# Nanobody design against the toxin CcdB from Burkholderiales

Target sequence: MAQFDVYTNPMADQRARIPYWLDLQSDHIAQLGSRVIIPLRTLSSMGPRIDGLQPLVTVGQQELCADVPSVASFPARLLKTPHSSIATQRHDLIAALDYLLSGF

Starting nanobody, numbered sequentially along the chain: EVQLQASGGGFVQPGGSLRLSCAASGSDFSDLNMGWFRQAPGKEREFVSAITADSSGTSYYADSVKGRFTISRDNSKNTVYLQMNSLRAEDTATYYCAPWFKLFGRNAFLYWGQGTQVTVSS

Predicted starting complex, target first:
């Protein structure tokens, strides 16, 4: 598991609205028993997005909202094999985290 | 690999009792909230009971089973139990156990392992 790994949402009844979870935890902090995750939401399940805090990302051919303010902790041992990675889209995600934490 | 195995189901007459077991393997579940849910054919999954991981071991029950069912856990055996008394026809379902969390605005269960069938019929 690595930062920006994308997991199929293991909660099947949520997948229509939240197809994936995104791992945001740094690769340098891998020894914790938990990972920091956010939901990747379908645009149809969202109200208005907050620019800069909820960036758009692409997983495969699907455009999704990275709902950074909905950050949560999840046990690492319960995460299965990643579906994919969006590390190439990290700039907007890191900027959203910085904005959430610092207001900039 | 984390695995959950529910067992102890069977056929029982109304008013009877069963004890379900949920054994976890591949990881220690003593630090996780655990729960039972059930699903009858053609119906949505229904919360039955949950027990927290904290030192108090707080138990929760759906109104439909309160007073009849008792959840417990034995962390030395990595196992959760559901004692079901005064069973009724409406308790007929497949019973599943799982860790549960409150994530992204909803309670959620992870890992729908193999369930165990409970059939209550005269």

Every structure and effect on binding here is a computer prediction, not a measurement.

## Step 1: Phe101→Gly

With Phe101→Gly in the nanobody's CDR3, predicted affinity worsens sharply. The phenylalanine ring lies against the target's Phe74, Pro75 and Leu78, and the variant has no reliable bound structure. Glycine leaves this hydrophobic patch uncovered and may also loosen the loop.

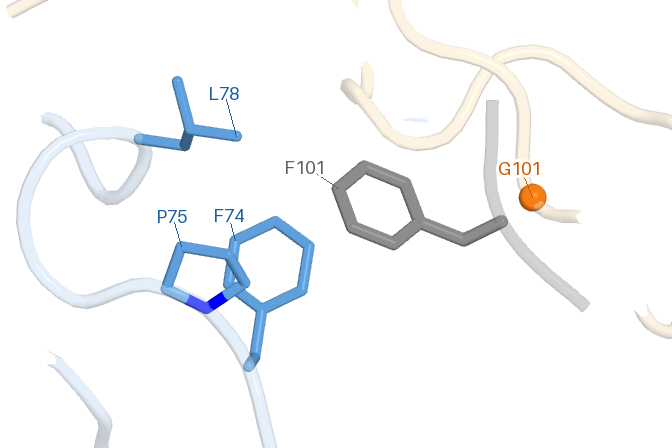
Phe101→Gly on the earlier pose beside target Phe74, Pro75 and Leu78, with the old side chain gray, the new orange and target residues blue. Dashes in these pictures mark polar contacts in a single prediction; the discussion ignores those that don't recur across predictions.

## Step 2: Leu103→Trp, Phe104→Val, Leu110→Met, Tyr111→Glu

These CDR3 edits are together classed as strongly affinity-reducing in the prediction. Beforehand, Leu103 meets target Met11, Trp21 and Phe74, Phe104 covers the strand surface around Trp21 and Ile37 to Pro39, and Leu110 reaches Pro10, Met11, Phe74 and Leu78. Tyr111 has no consistent partner. The variant cannot be placed with confidence. Tryptophan may crowd its site and valine underfill its own, but neither is tested alone.

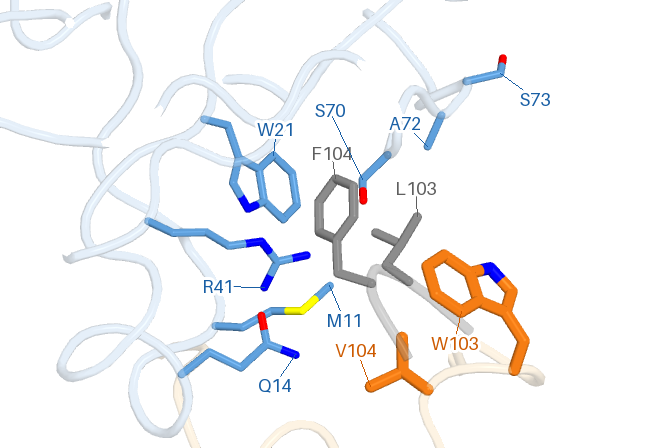
Phe104→Val and Leu103→Trp on the earlier pose, near target Met11, Trp21 and Ala72.

## Step 3: Phe29→Leu, Leu32→Pro

The predicted affinity of this CDR1 variant comes out far behind the best design so far. Both original residues only graze target Leu78, with Leu32 also brushing Pro75 and Arg77. Such light contacts hardly explain why no dependable complex emerges. The edits may instead disturb the shape of CDR1, since proline restricts the backbone.

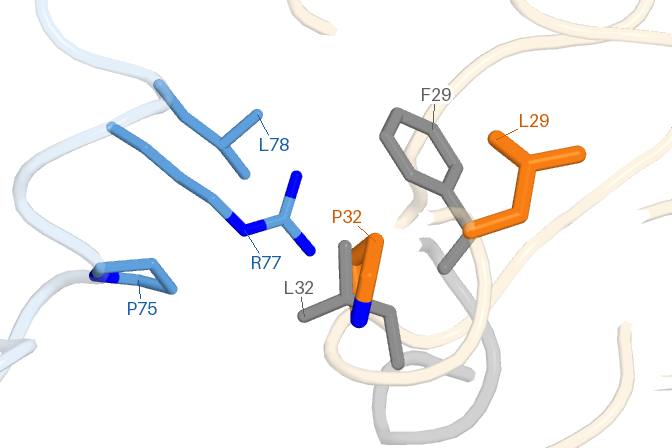
Leu32→Pro and Phe29→Leu, with target Pro75, Arg77 and Leu78.

## Step 4: Ser27→Phe, Leu32→Asp

The computed binding call for this CDR1 pair is a large loss. Ser27 hydrogen-bonds to target Arg77, which a phenylalanine side chain cannot do, and Asp32 would bring charge beside the nonpolar Pro75 and Leu78. The variant's placement is too uncertain to show which edit matters.

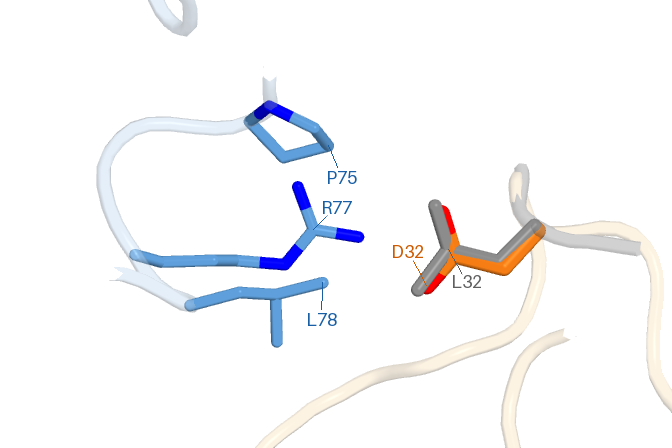
Leu32→Asp on the earlier pose, near target Pro75, Arg77 and Leu78.

## Step 5: Ala108→Gly

Ala108→Gly in CDR3 is a predicted winner for binding and is carried forward. Alanine rests against target Met11, whereas glycine only skims it. Less contact does not itself explain a gain, but the missing methyl may let the loop settle closer. In the new design, Leu103 has a backbone hydrogen bond with target Gln14.

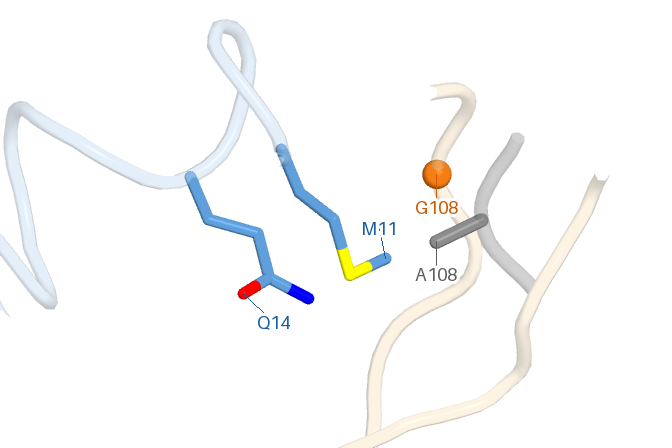
Ala108→Gly beside target Met11 and Gln14.

## Step 6: Asp31→Arg, Leu103→Gly, Phe109→Glu, Leu110→Glu

With these edits, predicted affinity drops steeply. Asp31 in CDR1 forms a salt bridge with target Arg77, which an arginine would repel. In CDR3, Leu103 and Leu110 cover target Met11 and Phe74, while Phe109 brushes Pro10 to Ala12. No trustworthy pose remains, plausibly because glycine and glutamates suit this greasy surface poorly.

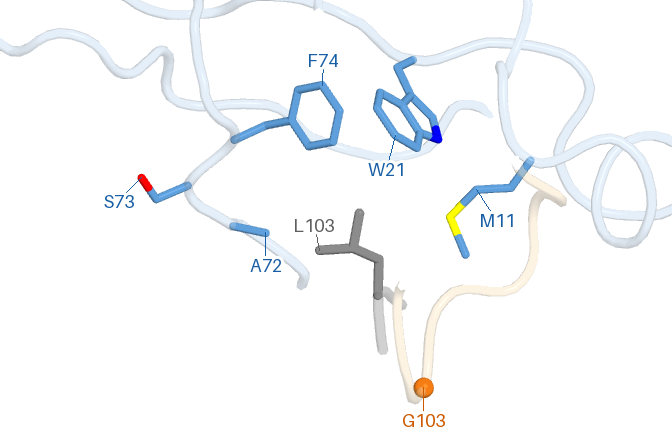
Leu103→Gly on the earlier pose, near target Met11, Trp21 and Phe74.

## Step 7: Ala53→Ser, Tyr111→Asp

This pair is classed as affinity-enhancing in the prediction, and both edits are kept. Position 53 in CDR2 has no lasting target contact with either residue. In the best design so far, CDR3's Tyr111 lies against target Pro10, Leu78 and Lys80 and hydrogen-bonds to the Leu78 backbone.

Asp111 instead makes a salt bridge with Arg15 in a target helix, touches Ala12 and forms a main-chain hydrogen bond with Pro10. The nanobody's Leu110 trades Met11 for Leu78. The charge pair is the likeliest source of the gain, though it is not isolated.

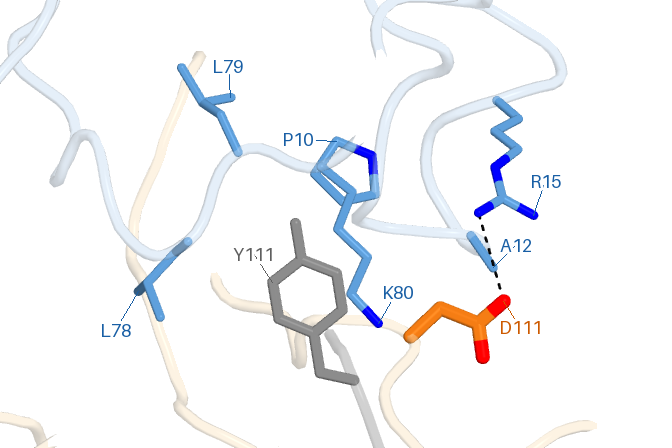
Tyr111→Asp among target Pro10, Ala12, Arg15, Leu78 and Lys80.

## Step 8: Arg106→Ser

The predicted affinity of the Arg106→Ser variant comes out about even with the best design so far, and the edit is not kept. This CDR3 arginine sits near the like-charged Arg17 of the target. Serine removes that pairing and hydrogen-bonds to target Gln14, but the tidier chemistry brings no clear benefit.

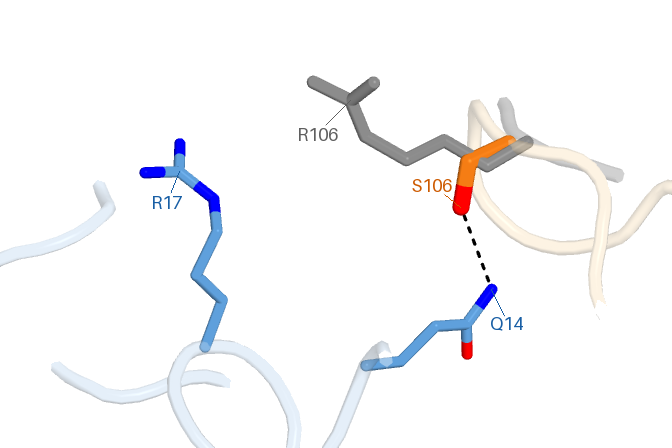
Arg106→Ser near target Gln14 and Arg17.

## Step 9: Asp31→Met, Leu103→Val, Gly108→Met, Asp111→Tyr

The modelled binding call for these edits is a heavy loss. They remove the acids that pair with target Arg77 and Arg15, shorten the side chain reaching Trp21 and Phe74, and add bulk beside Met11. Any of these could contribute, and the variant has no convincing bound arrangement to inspect.

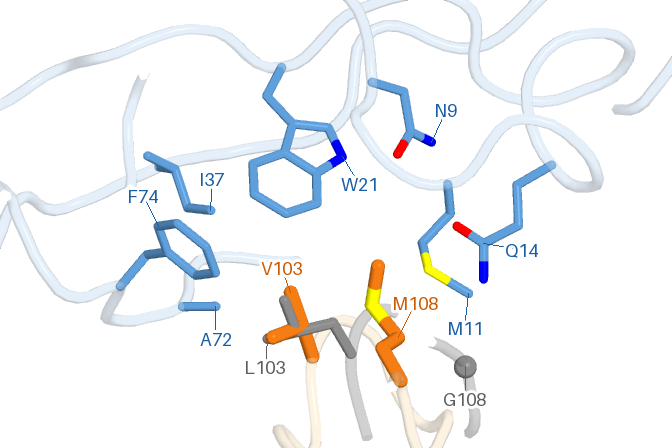
Leu103→Val and Gly108→Met, with target Met11, Gln14, Trp21 and Phe74.

## Step 10: Thr52→Ser, Asp111→Tyr

This pair is a predicted loser for binding. Position 52 in CDR2 makes no regular target contact before or after. Tyr111 leans on target Lys80, giving up the Arg15 salt bridge, the Pro10 hydrogen bond and the Ala12 contact, while framework Trp112 leaves target Leu78. Since Ser53 is still present, this points to Asp111 as the useful part of step 7.

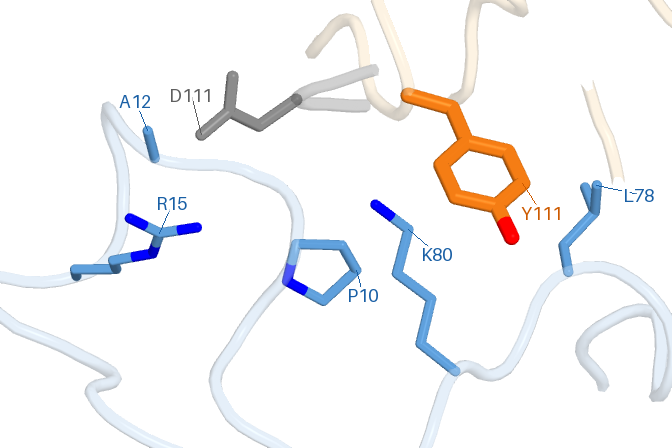
Asp111→Tyr with target Pro10, Ala12, Arg15 and Lys80.

## Step 11: Gly108→Leu

With Gly108→Leu, predicted affinity falls a long way. Leucine adds contact with target Met11 and Trp21, and the nanobody gains a salt bridge from Glu1 to Lys80 and contacts from Arg106 and Asn107 to Gln14. However, Leu103 loses Met11 and its bond to Gln14, and Asp111 loses its bond to Pro10. Bulk at 108 appears to push its neighbours out of place, which fits glycine also beating alanine.

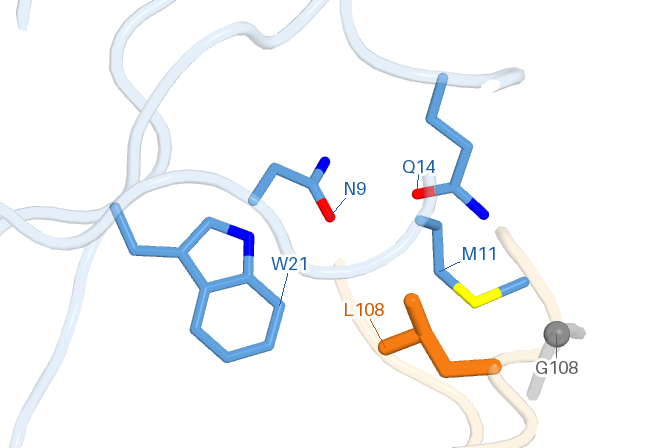
Gly108→Leu beside target Met11, Gln14 and Trp21.

## Step 12: Asp28→Ala, Leu32→Gln, Phe104→His, Leu110→Met

The prediction classes this set as severely affinity-reducing. In CDR1, Asp28 bonds to target Arg77 through the backbone and Leu32 touches Leu78. In CDR3, Phe104 nestles among target Ile18, Trp21, Ile37, Ile38, Pro39, Ser70 and Ala72, and Leu110 meets Pro10, Phe74 and Leu78. The variant finds no credible pose. Polar histidine in that largely nonpolar site is one suspect among several.

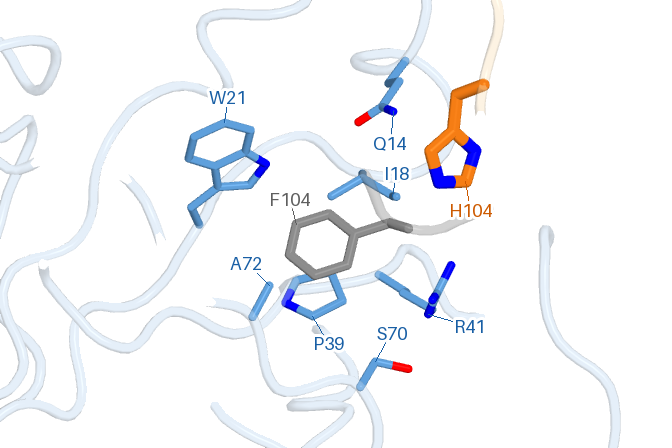
Phe104→His on the earlier pose, near target Ile18, Trp21, Pro39 and Ala72.

## Step 13: Ser27→Ile, Ser30→Asp, Arg106→Ser, Asn107→Trp

This variant's predicted affinity comes out ahead of the best design so far, and all its edits are carried forward. In CDR1, Ile27 exchanges serine's hydrogen bond to target Arg77 for hydrophobic contact with Leu78. Arg77 now meets the nanobody's Val2 and Gly26 backbone instead of Asp28 and Asp31, and Leu32 leaves Leu78.

Ser106 again bonds to target Gln14. Position 30 stays without a steady partner, and Trp107, like asparagine, only grazes Met11. Because Ser106 alone is neutral in step 8, the CDR1 rearrangement is a plausible cause, but no single edit can be credited.

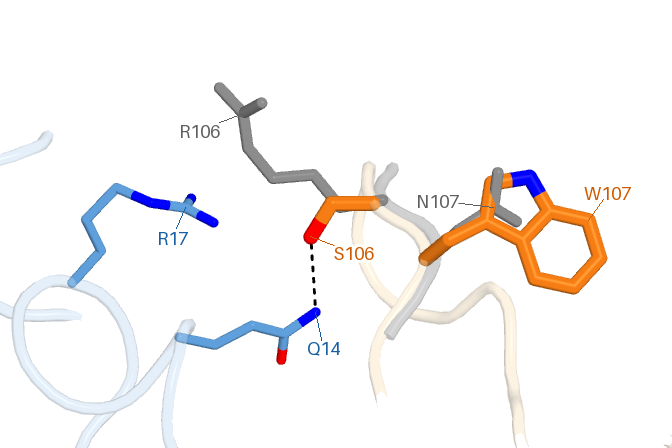
Arg106→Ser and Asn107→Trp near target Gln14 and Arg17.

## Step 14: Lys102→Pro, Ser106→Gly, Trp107→Asn, Asp111→Tyr

The computed binding call for these CDR3 edits is a major loss. They remove the side chains that bond to target Gln14 and Arg15, while Trp107 has little contact to lose and Lys102 none that persists. No well-defined complex results. Proline may distort the loop between the interface residues Phe101 and Leu103.

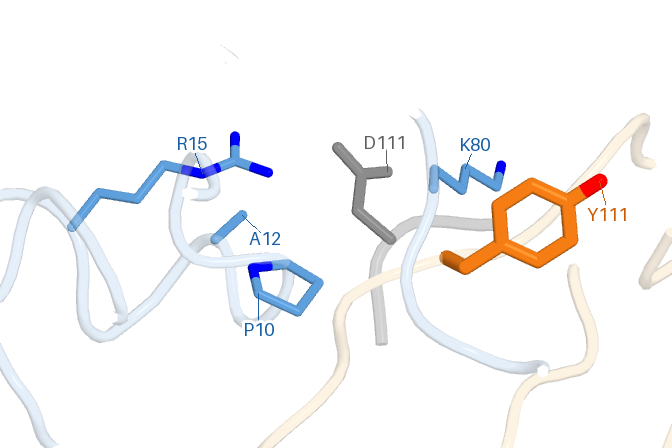
Asp111→Tyr on the earlier pose, near target Pro10, Ala12, Arg15 and Lys80.

## Step 15: Gly26→Asp, Gly108→Glu, Leu110→Gly, Asp111→Glu

This set is a predicted loser for binding by a wide margin. Position 26 and Val2 lose target Arg77, which returns to the nanobody's Asp28 and Asp31. Glu108 presses against target Met11 and Gln14, close to the like-charged Asp13. Gly110 gives up leucine's hold on Phe74 and Leu78. Glu111 preserves the Arg15 salt bridge and Pro10 hydrogen bond, so the damage probably comes from the other edits.

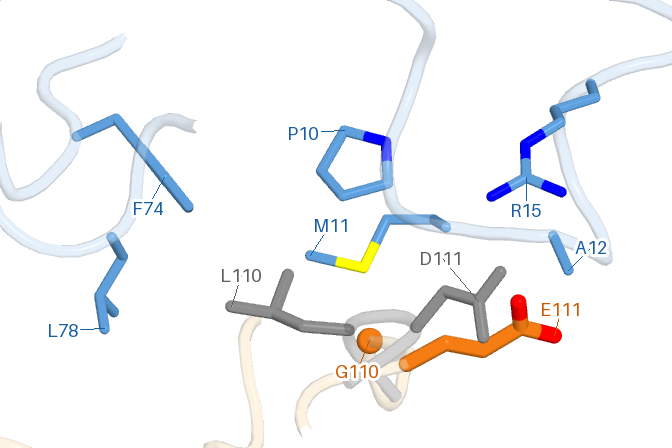
Asp111→Glu and Leu110→Gly, with target Pro10, Arg15, Phe74 and Leu78.

## Step 16: Ser53→Ala, Asp111→Tyr

With this reversal of step 7, predicted affinity worsens. Position 53 still has no stable target contact. Tyr111 keeps the main-chain bond to target Pro10 but cannot form the Arg15 salt bridge, and target Arg77 loses its bond to Gly26 while gaining contact with Ile27. As in step 10, the missing charge pair is the likely cause.

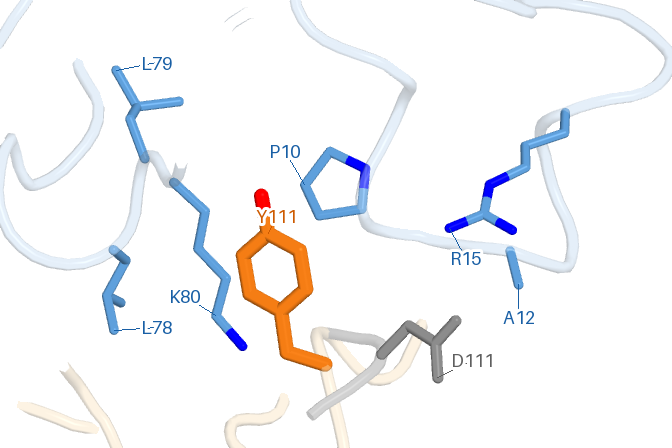
Asp111→Tyr with target Pro10, Arg15, Leu78 and Lys80.

## The resulting design

The best design overall comes from step 13: EVQLQASGGGFVQPGGSLRLSCAASGIDFDDLNMGWFRQAPGKEREFVSAITSDSSGTSYYADSVKGRFTISRDNSKNTVYLQMNSLRAEDTATYYCAPWFKLFGSWGFLDWGQGTQVTVSS

It carries Ser27→Ile, Ser30→Asp, Ala53→Ser, Arg106→Ser, Asn107→Trp, Ala108→Gly and Tyr111→Asp. Its interface is confidently modelled, and it is predicted to bind far better than the start.

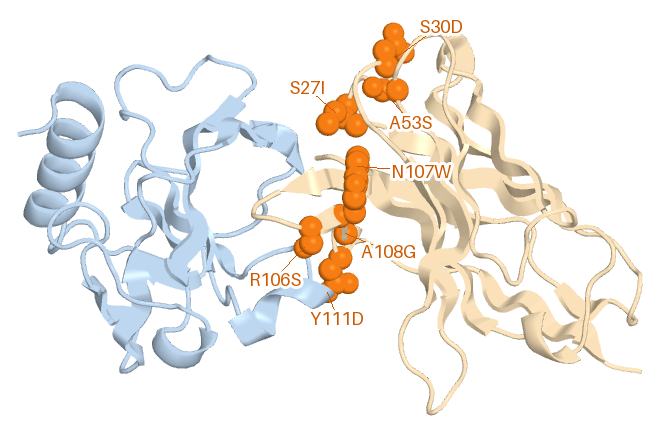
The whole final complex, with the target pale blue, the nanobody pale orange and side chains that differ from the start as orange spheres.

## What this target wants from a binder

The predictions favor a hydrophobic CDR3 core: Phe101 on target Phe74, Pro75 and Leu78, Leu103 on Met11, Trp21 and Phe74, Phe104 on the strands around Trp21 and Ile37, and Leu110 on Pro10, Phe74 and Leu78. Only Phe101 is tested alone, but every variant altering this core fares far worse.

They also favor glycine at 108 and an acid at 111 to pair with target Arg15. Around target Arg77 and Leu78, the nanobody's Val2, Gly26 and Ile27 serve well, and the Asp31 salt bridge appears dispensable. Serine at 106 is tolerated.

The predictions disfavor bulk at 108, tyrosine at 111 and small or polar residues in the core. Replacing Leu32 or adding proline to these loops also looks risky, though both occur only alongside other edits.